A surface that mixes exposed aromatic rings with polar and charged groups poses a chemical problem: a binder has to cover the oily parts without leaving the polar ones short of partners. The target here, a DUF4878 domain-containing protein from Kuenenia, presented such a surface across its helices, strands and loops. All structures and binding effects were computed, not measured, and may be mistaken.

Target sequence: MMRMGFLLWFVFFIFIFSNRLNAQEIPPDDLLYENVMSETLVPFFTACKNGDVEAITEYISDDMYEKNKVLLEQNKEYPEFLRNFYRDAIFQEEKIVKSEETIFVNVIVTFPGGYQSVAEYRLNERESKAGNTVWKITDLVNNSY

Starting binder, a 66-residue minibinder: MSEKEREEFLRKFIFLSLMPKISEKVTEENKDTMSEEEIAEKVKEILDALKKLGVDELKKVLKALQ

Predicted structure:
Amino acid sequence: MMRMGFLLWFVFFIFIFSNRLNAQEIPPDDLLYENVMSETLVPFFTACKNGDVEAITEYISDDMYEKNKVLLEQNKEYPEFLRNFYRDAIFQEEKIVKSEETIFVNVIVTFPGGYQSVAEYRLNERESKAGNTVWKITDLVNNSY
Amino acid sequence: MSEKEREEFLRKFIFLSLMPKISEKVTEENKDTMSEEEIAEKVKEILDALKKLGVDELKKVLKALQ
């Protein structure tokens, strides 16, 4: 059985499906791009690679937080699992578009051995603990399998 | 990478995808009758059982939750 071929086919399917975003999508300007990437996504990926569940919690909100809060806050093995899984992963944004109040970011994650996963991160402006408005990851659409 | 290493990676990847789905499902089913700590214990028990499964069984579980 060619399990490697199945995984590559699945990644290809996700990539095609993700390119069917709404026609009203508007690319962000350079400042918005840097704010989303440098303030939120890069630190979030770094936190995942370190298994830093406190830091991860700072960058997520809404459904993203609710779906993960038990793992992040109560599962003592989760930090080590994240560290080991993401340690050598390379994160690459492929496409960033804004539609209404939501930013959609397609991220390709490349693992050792050439395995790739593609996910759509959805971000919205939310209030930080300090009271200022920041971008947070509010949902993640991942068709892994 | 060997065939065994590829299969083990795929198993871990599917398991990672399952973890938040299991957490969400157990929370939704028990939020009115259990504390957060009790829900977390149940999630951990289910995940520990799932860690023992191979790729084919984990794929079936993932499909059943979708």

The binder's first helix lay against the target's Leu71, Tyr78, Phe81, Phe85 and Tyr115, its second passed Lys69, Gln74 and Glu77, and its third reached Tyr145. Each round mutated the best design so far, called the template, and was judged against it.

The first round tried L10I, and the predicted verdict was neutral for binding. Neither leucine nor isoleucine at this first-helix position held a steady target contact, although the binder's Phe13 traded the target's Ser144 for Phe111. The template stayed.

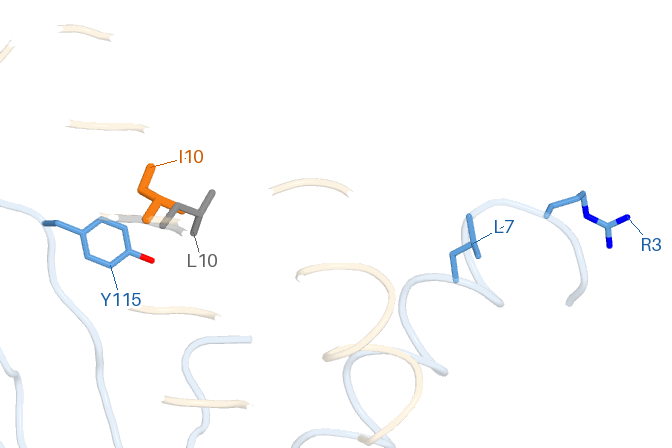
L10I near the target's Arg3, Leu7 and Tyr115, with the old side chain gray, the new one orange and target residues blue. Each close-up shows one of several predicted models, with close polar atoms joined by dashes; the text counts only contacts that most of the models share.

When M19I/A40T/V43W was applied, modelled binding weakened sharply, and the binder could not be placed reliably. Met19 had rested on the target's Leu71, Tyr78 and Phe81, Ala40 on Gln74, and Val43 had grazed Val70 and Leu71. Branched or bulky replacements may have fitted poorly, but no single mutation could be blamed.

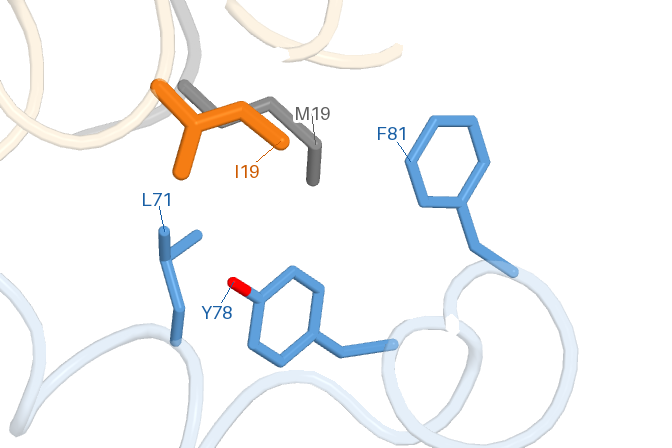
M19I, laid onto the earlier pose, with the target's Leu71, Tyr78 and Phe81.

For L62N, the prediction was no change in affinity. Leucine and asparagine both lay against the target's Tyr145, suggesting that this third-helix contact did not need an oily side chain.

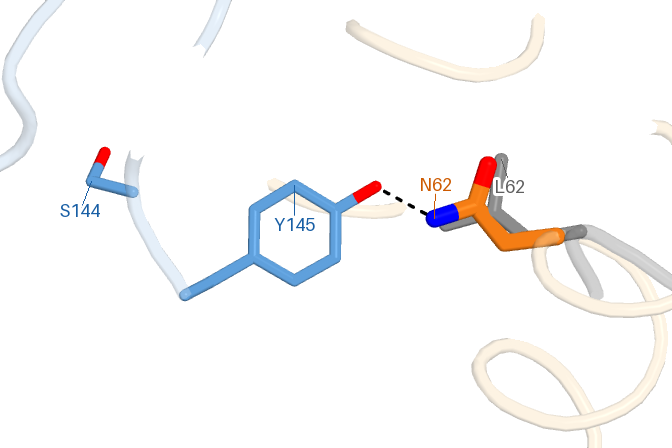
L62N beside the target's Ser144 and Tyr145.

E36D moved predicted binding essentially nowhere. The shorter acid in the second helix kept the salt bridge to the target's Lys69, so either length apparently served.

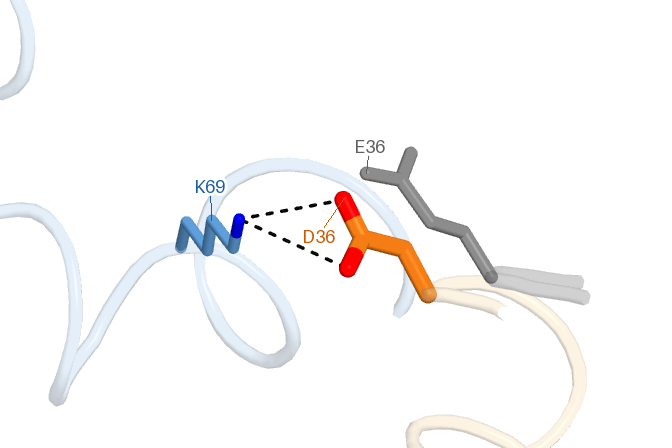
E36D beside the target's Lys69.

With E24A, binding was expected to be on par with the template's. Alanine still touched the target's Lys67, and the binder's Glu24 had formed no salt bridge with it, so the charge probably contributed little.

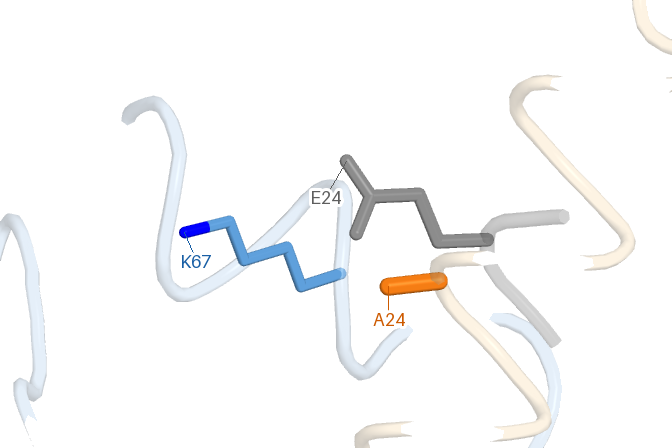
E24A beside the target's Lys67.

F13I was predicted to destabilize binding. The binder's Phe13 had covered the target's Phe85, Ser117 and Ser144. Isoleucine kept Phe85 and met Tyr115 but lost both serines, while the binder's Phe9 slipped off Phe85 and gained Pro112. A shorter, branched side chain seemed unable to span the site.

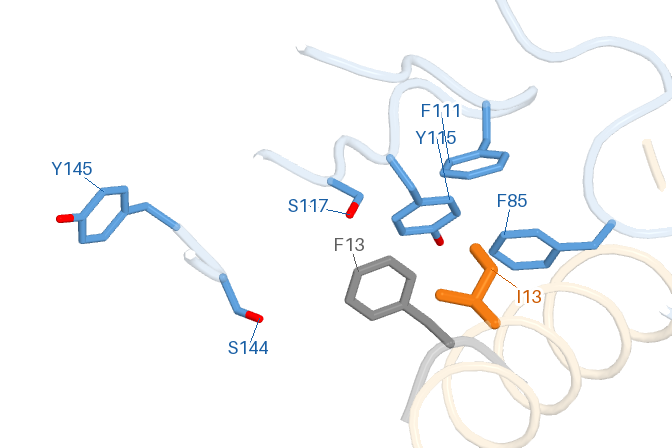
F13I among the target's Phe85, Phe111, Tyr115, Ser117, Ser144 and Tyr145.

With M1P applied, computed binding persisted about unchanged. At the binder's N-terminal tip, proline leaned on the target's Tyr115 as methionine had.

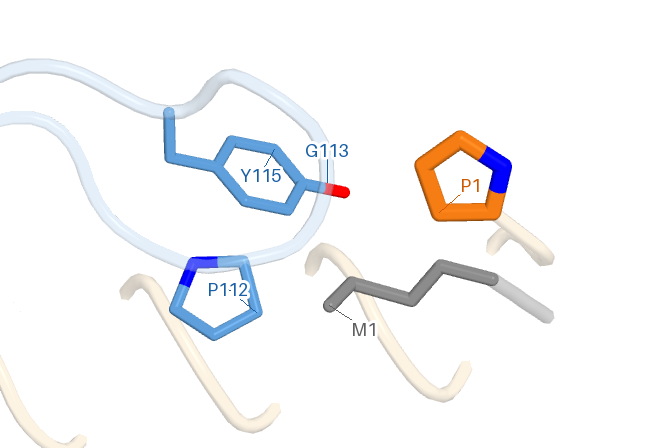
M1P near the target's Pro112, Gly113 and Tyr115.

The predicted outcome of I14K/S17L/L47E was a loss of affinity, with no dependable binding pose. Ile14 had only brushed the target's Tyr145, Leu47 had skimmed Leu71 and Asn75, and Ser17 had no steady partner. Charging two hydrophobic positions may have disturbed the binder's own packing, though the three effects could not be separated. The starting design remained the template.

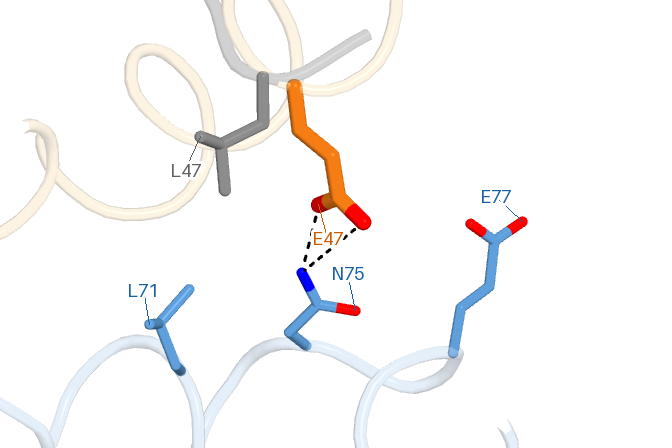
L47E near the target's Leu71, Asn75 and Glu77.

F13E/S17Q/E36D pushed predicted binding upward. The binder's Glu13 still lay against the target's Phe85, but now also contacted Tyr145 and hydrogen-bonded to it and to Ser117. Gln17 reached where serine had not, resting on the target's Asn142 and Tyr145 and hydrogen-bonding to the backbone of Asn143. Asp36 kept its bridge to the target's Lys69. Since E36D alone had been neutral, the gain probably came from the new polar pair, in unknown shares. All three mutations entered the template.

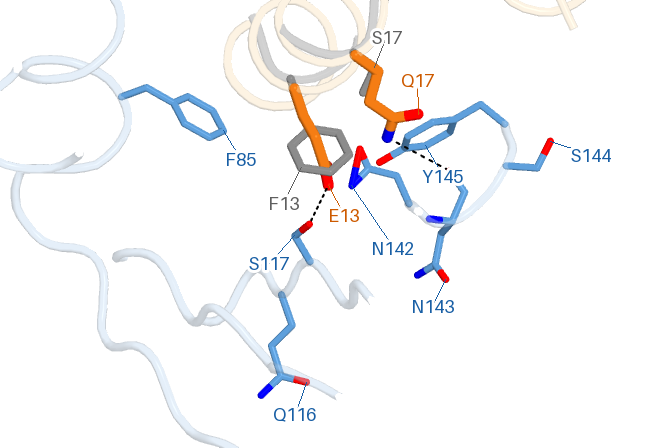
F13E and S17Q among the target's Phe85, Gln116, Ser117, Asn142, Asn143, Ser144 and Tyr145.

The I39M variant was expected to bind more weakly than the new template. Both side chains only grazed the target's Val70 from the second helix, so the contacts did not explain the loss.

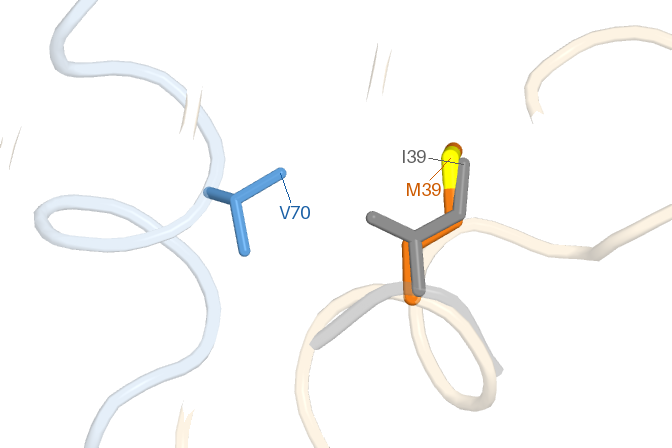
I39M beside the target's Val70.

For L16T, the computed verdict was strongly destabilizing, and the model found no convincing placement. The binder's Leu16 had sat among the target's Phe81, Phe85 and Tyr86. Threonine, smaller and partly polar, presumably left this aromatic patch poorly filled.

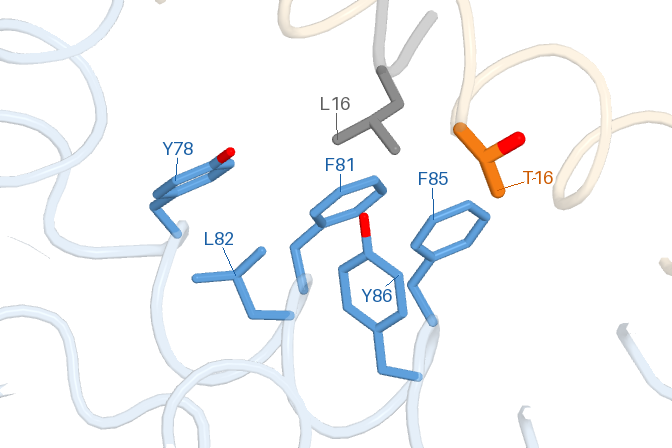
L16T among the target's Tyr78, Phe81, Leu82, Phe85 and Tyr86.

When A40N was applied, predicted binding weakened. Alanine had touched only the target's Gln74, whereas asparagine added Val70, Asn75 and a hydrogen bond to the Gln74 backbone. The binder's Asp36 and Ile39 gained contacts too, and its Asp48 was no longer close to the like-charged target Glu77. These apparent benefits left the loss unexplained, a reminder that more contact need not mean a better design.

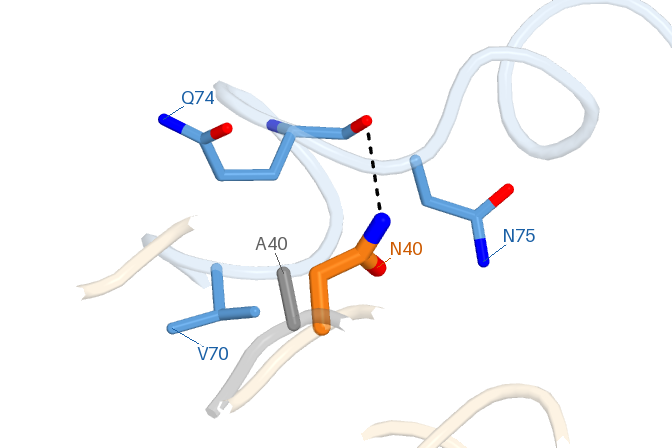
A40N beside the target's Val70, Gln74 and Asn75.

P20I brought a predicted gain of affinity. Proline had rested on the target's Leu71, while isoleucine only brushed Lys67, Asn68, Leu71 and Tyr78. Elsewhere, the binder's Leu16 gained the target's Tyr78 and Glu13 gained packing and a hydrogen bond with Tyr115, though Met1 lost Tyr115 and Gln17 lost Asn142. Proline lacks the backbone hydrogen-bond donor that a helix uses, so replacing it may have let the first helix settle better. Ile20 was carried forward.

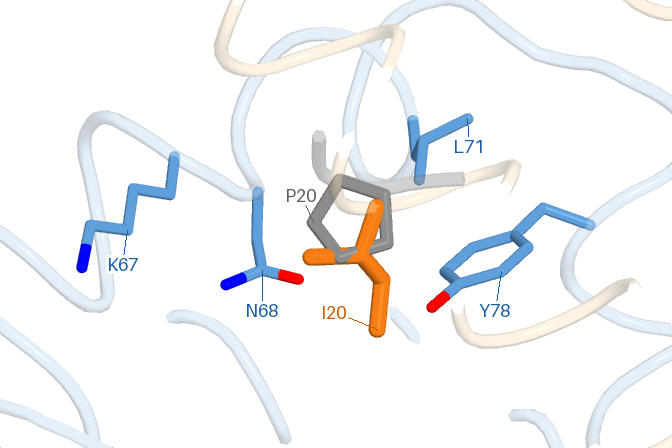
P20I near the target's Lys67, Asn68, Leu71 and Tyr78.

I14V shifted modelled binding neither up nor down. The binder's Ile14 by now leaned on the target's Tyr145, and the shorter valine gave up that contact, which was apparently dispensable.

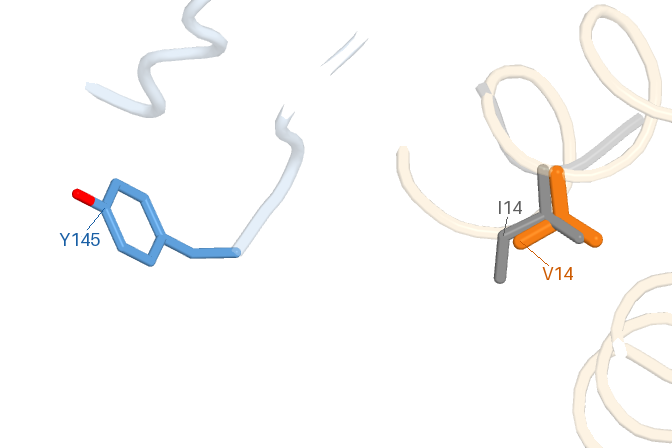
I14V near the target's Tyr145.

For I14K/S23R/I39T, binding was expected to be far weaker than the template's, and the pose became uncertain. Ile14, Ser23 and Ile39 had lain on the target's Tyr145, Leu71 and Val70, respectively. Charged or polar groups may have suited these largely nonpolar partners badly. I14K had now appeared in two losing combinations, but never alone.

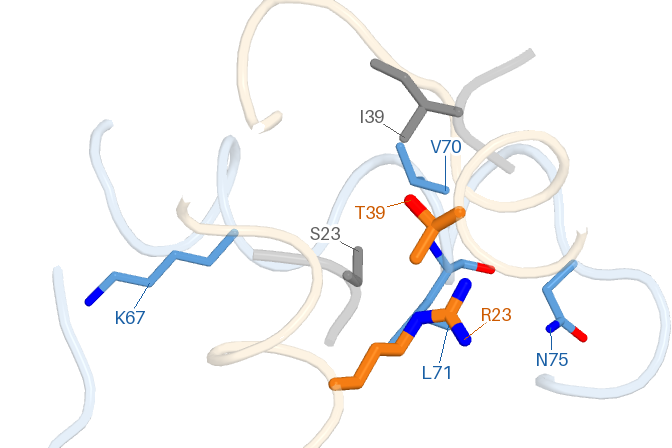
S23R and I39T, laid onto the earlier pose, with the target's Lys67, Val70, Leu71 and Asn75.

E13I was predicted to be strongly destabilizing. Isoleucine kept the packing against the target's Phe85 and Tyr115 and added Tyr145, but could not make glutamate's hydrogen bonds to Tyr115 and Ser117. It had now lost to both phenylalanine and glutamate, suggesting that binder position 13 needed reach toward Ser117 and profited from a polar tip.

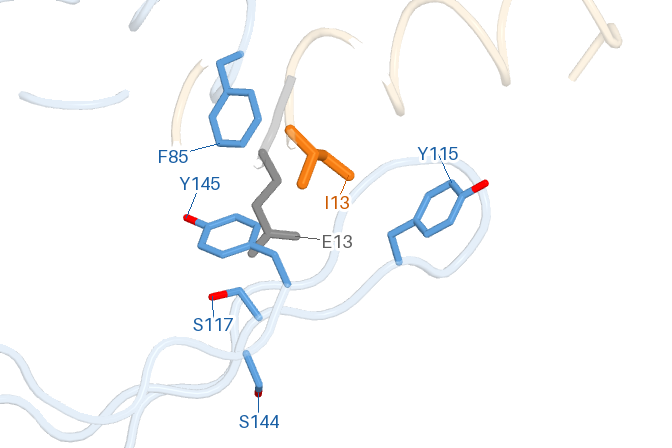
E13I among the target's Phe85, Tyr115, Ser117, Ser144 and Tyr145.

With M19K applied, computed binding fell steeply, leaving no trustworthy pose. Lysine is long and flexible like methionine, but burying its charge against the target's Leu71, Tyr78 and Phe81 would probably be costly.

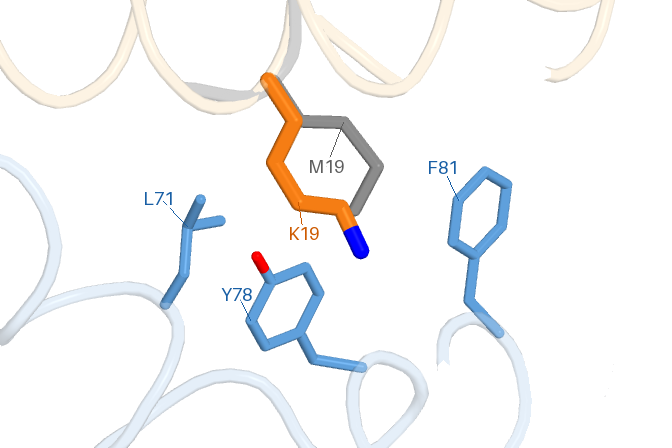
M19K, laid onto the earlier pose, with the target's Leu71, Tyr78 and Phe81.

L10I was tried again, and the predicted outcome was a gain of affinity. In this template the binder's Leu10 touched the target's Tyr115, as did isoleucine. The contact changes lay farther along the helix, where Glu13 gained a hydrogen bond to the target's Asn142 and Gln17 regained contact with it. A mutation that had been neutral thus seemed to help once those polar neighbors were present, perhaps by adjusting how the helix sat. It joined the template.

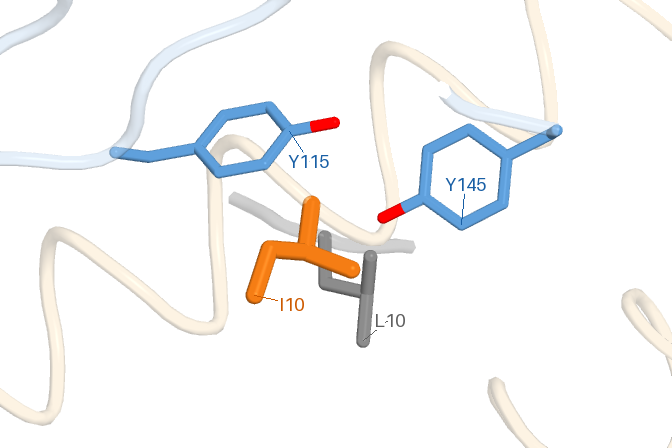
L10I near the target's Tyr115 and Tyr145.

R6K moved predicted binding nowhere of note. Lysine kept arginine's contact with the target's Tyr115 but lost Gly113, while the binder's Gln17 picked up Tyr145. Either long, basic side chain seemed adequate, and Arg6 stayed.

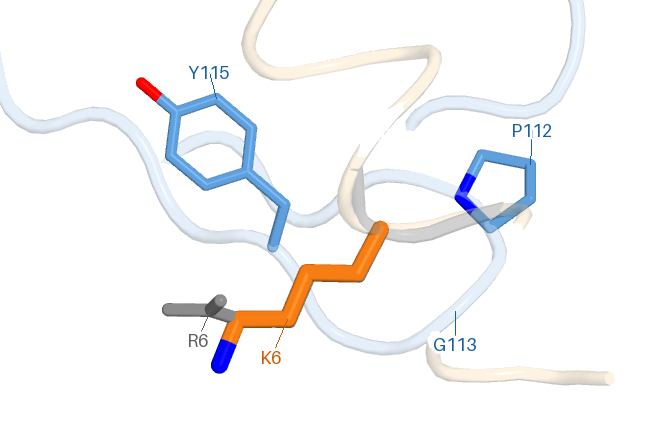
R6K near the target's Pro112, Gly113 and Tyr115.

The best design overall carried L10I/F13E/S17Q/P20I/E36D. It was predicted to bind far better than the starting design, with a confidently modelled interface.

Final sequence: MSEKEREEFIRKEIFLQLMIKISEKVTEENKDTMSDEEIAEKVKEILDALKKLGVDELKKVLKALQ

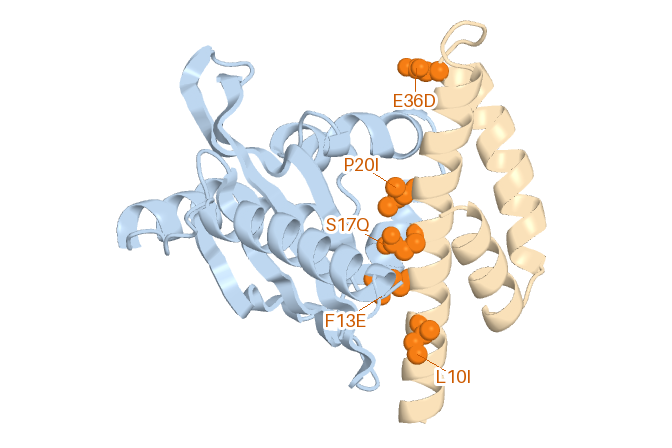
The final complex, with the target pale blue, the binder pale orange and the side chains that differ from the start as orange spheres.

Taken together, the predictions favored a first helix offering two kinds of chemistry. Against the target's Leu71, Tyr78, Phe81 and Phe85, they favored sizable, uncharged hydrophobic side chains, above all the binder's Leu16 and Met19, flanked by Phe9 and Phe15, whose roles went untested. Toward the target's Tyr115, Ser117 and Asn142, they favored the hydrogen bonds of Glu13, with Gln17 alongside and Ile10 resting on Tyr115. Isoleucine was preferred to proline at binder position 20.

In the second helix, the models preferred Ile39 against the target's Val70 and a small Ala40 against Gln74, while the binder's Lys44 and Lys51 paired with the target's Glu77 in the final complex. Binder positions 1, 6, 24, 36 and 62 tolerated the substitutions tried, as did 14 with valine. The predictions argued against a small polar residue at 16, a charge at 19, isoleucine at 13, methionine at 39 and asparagine at 40.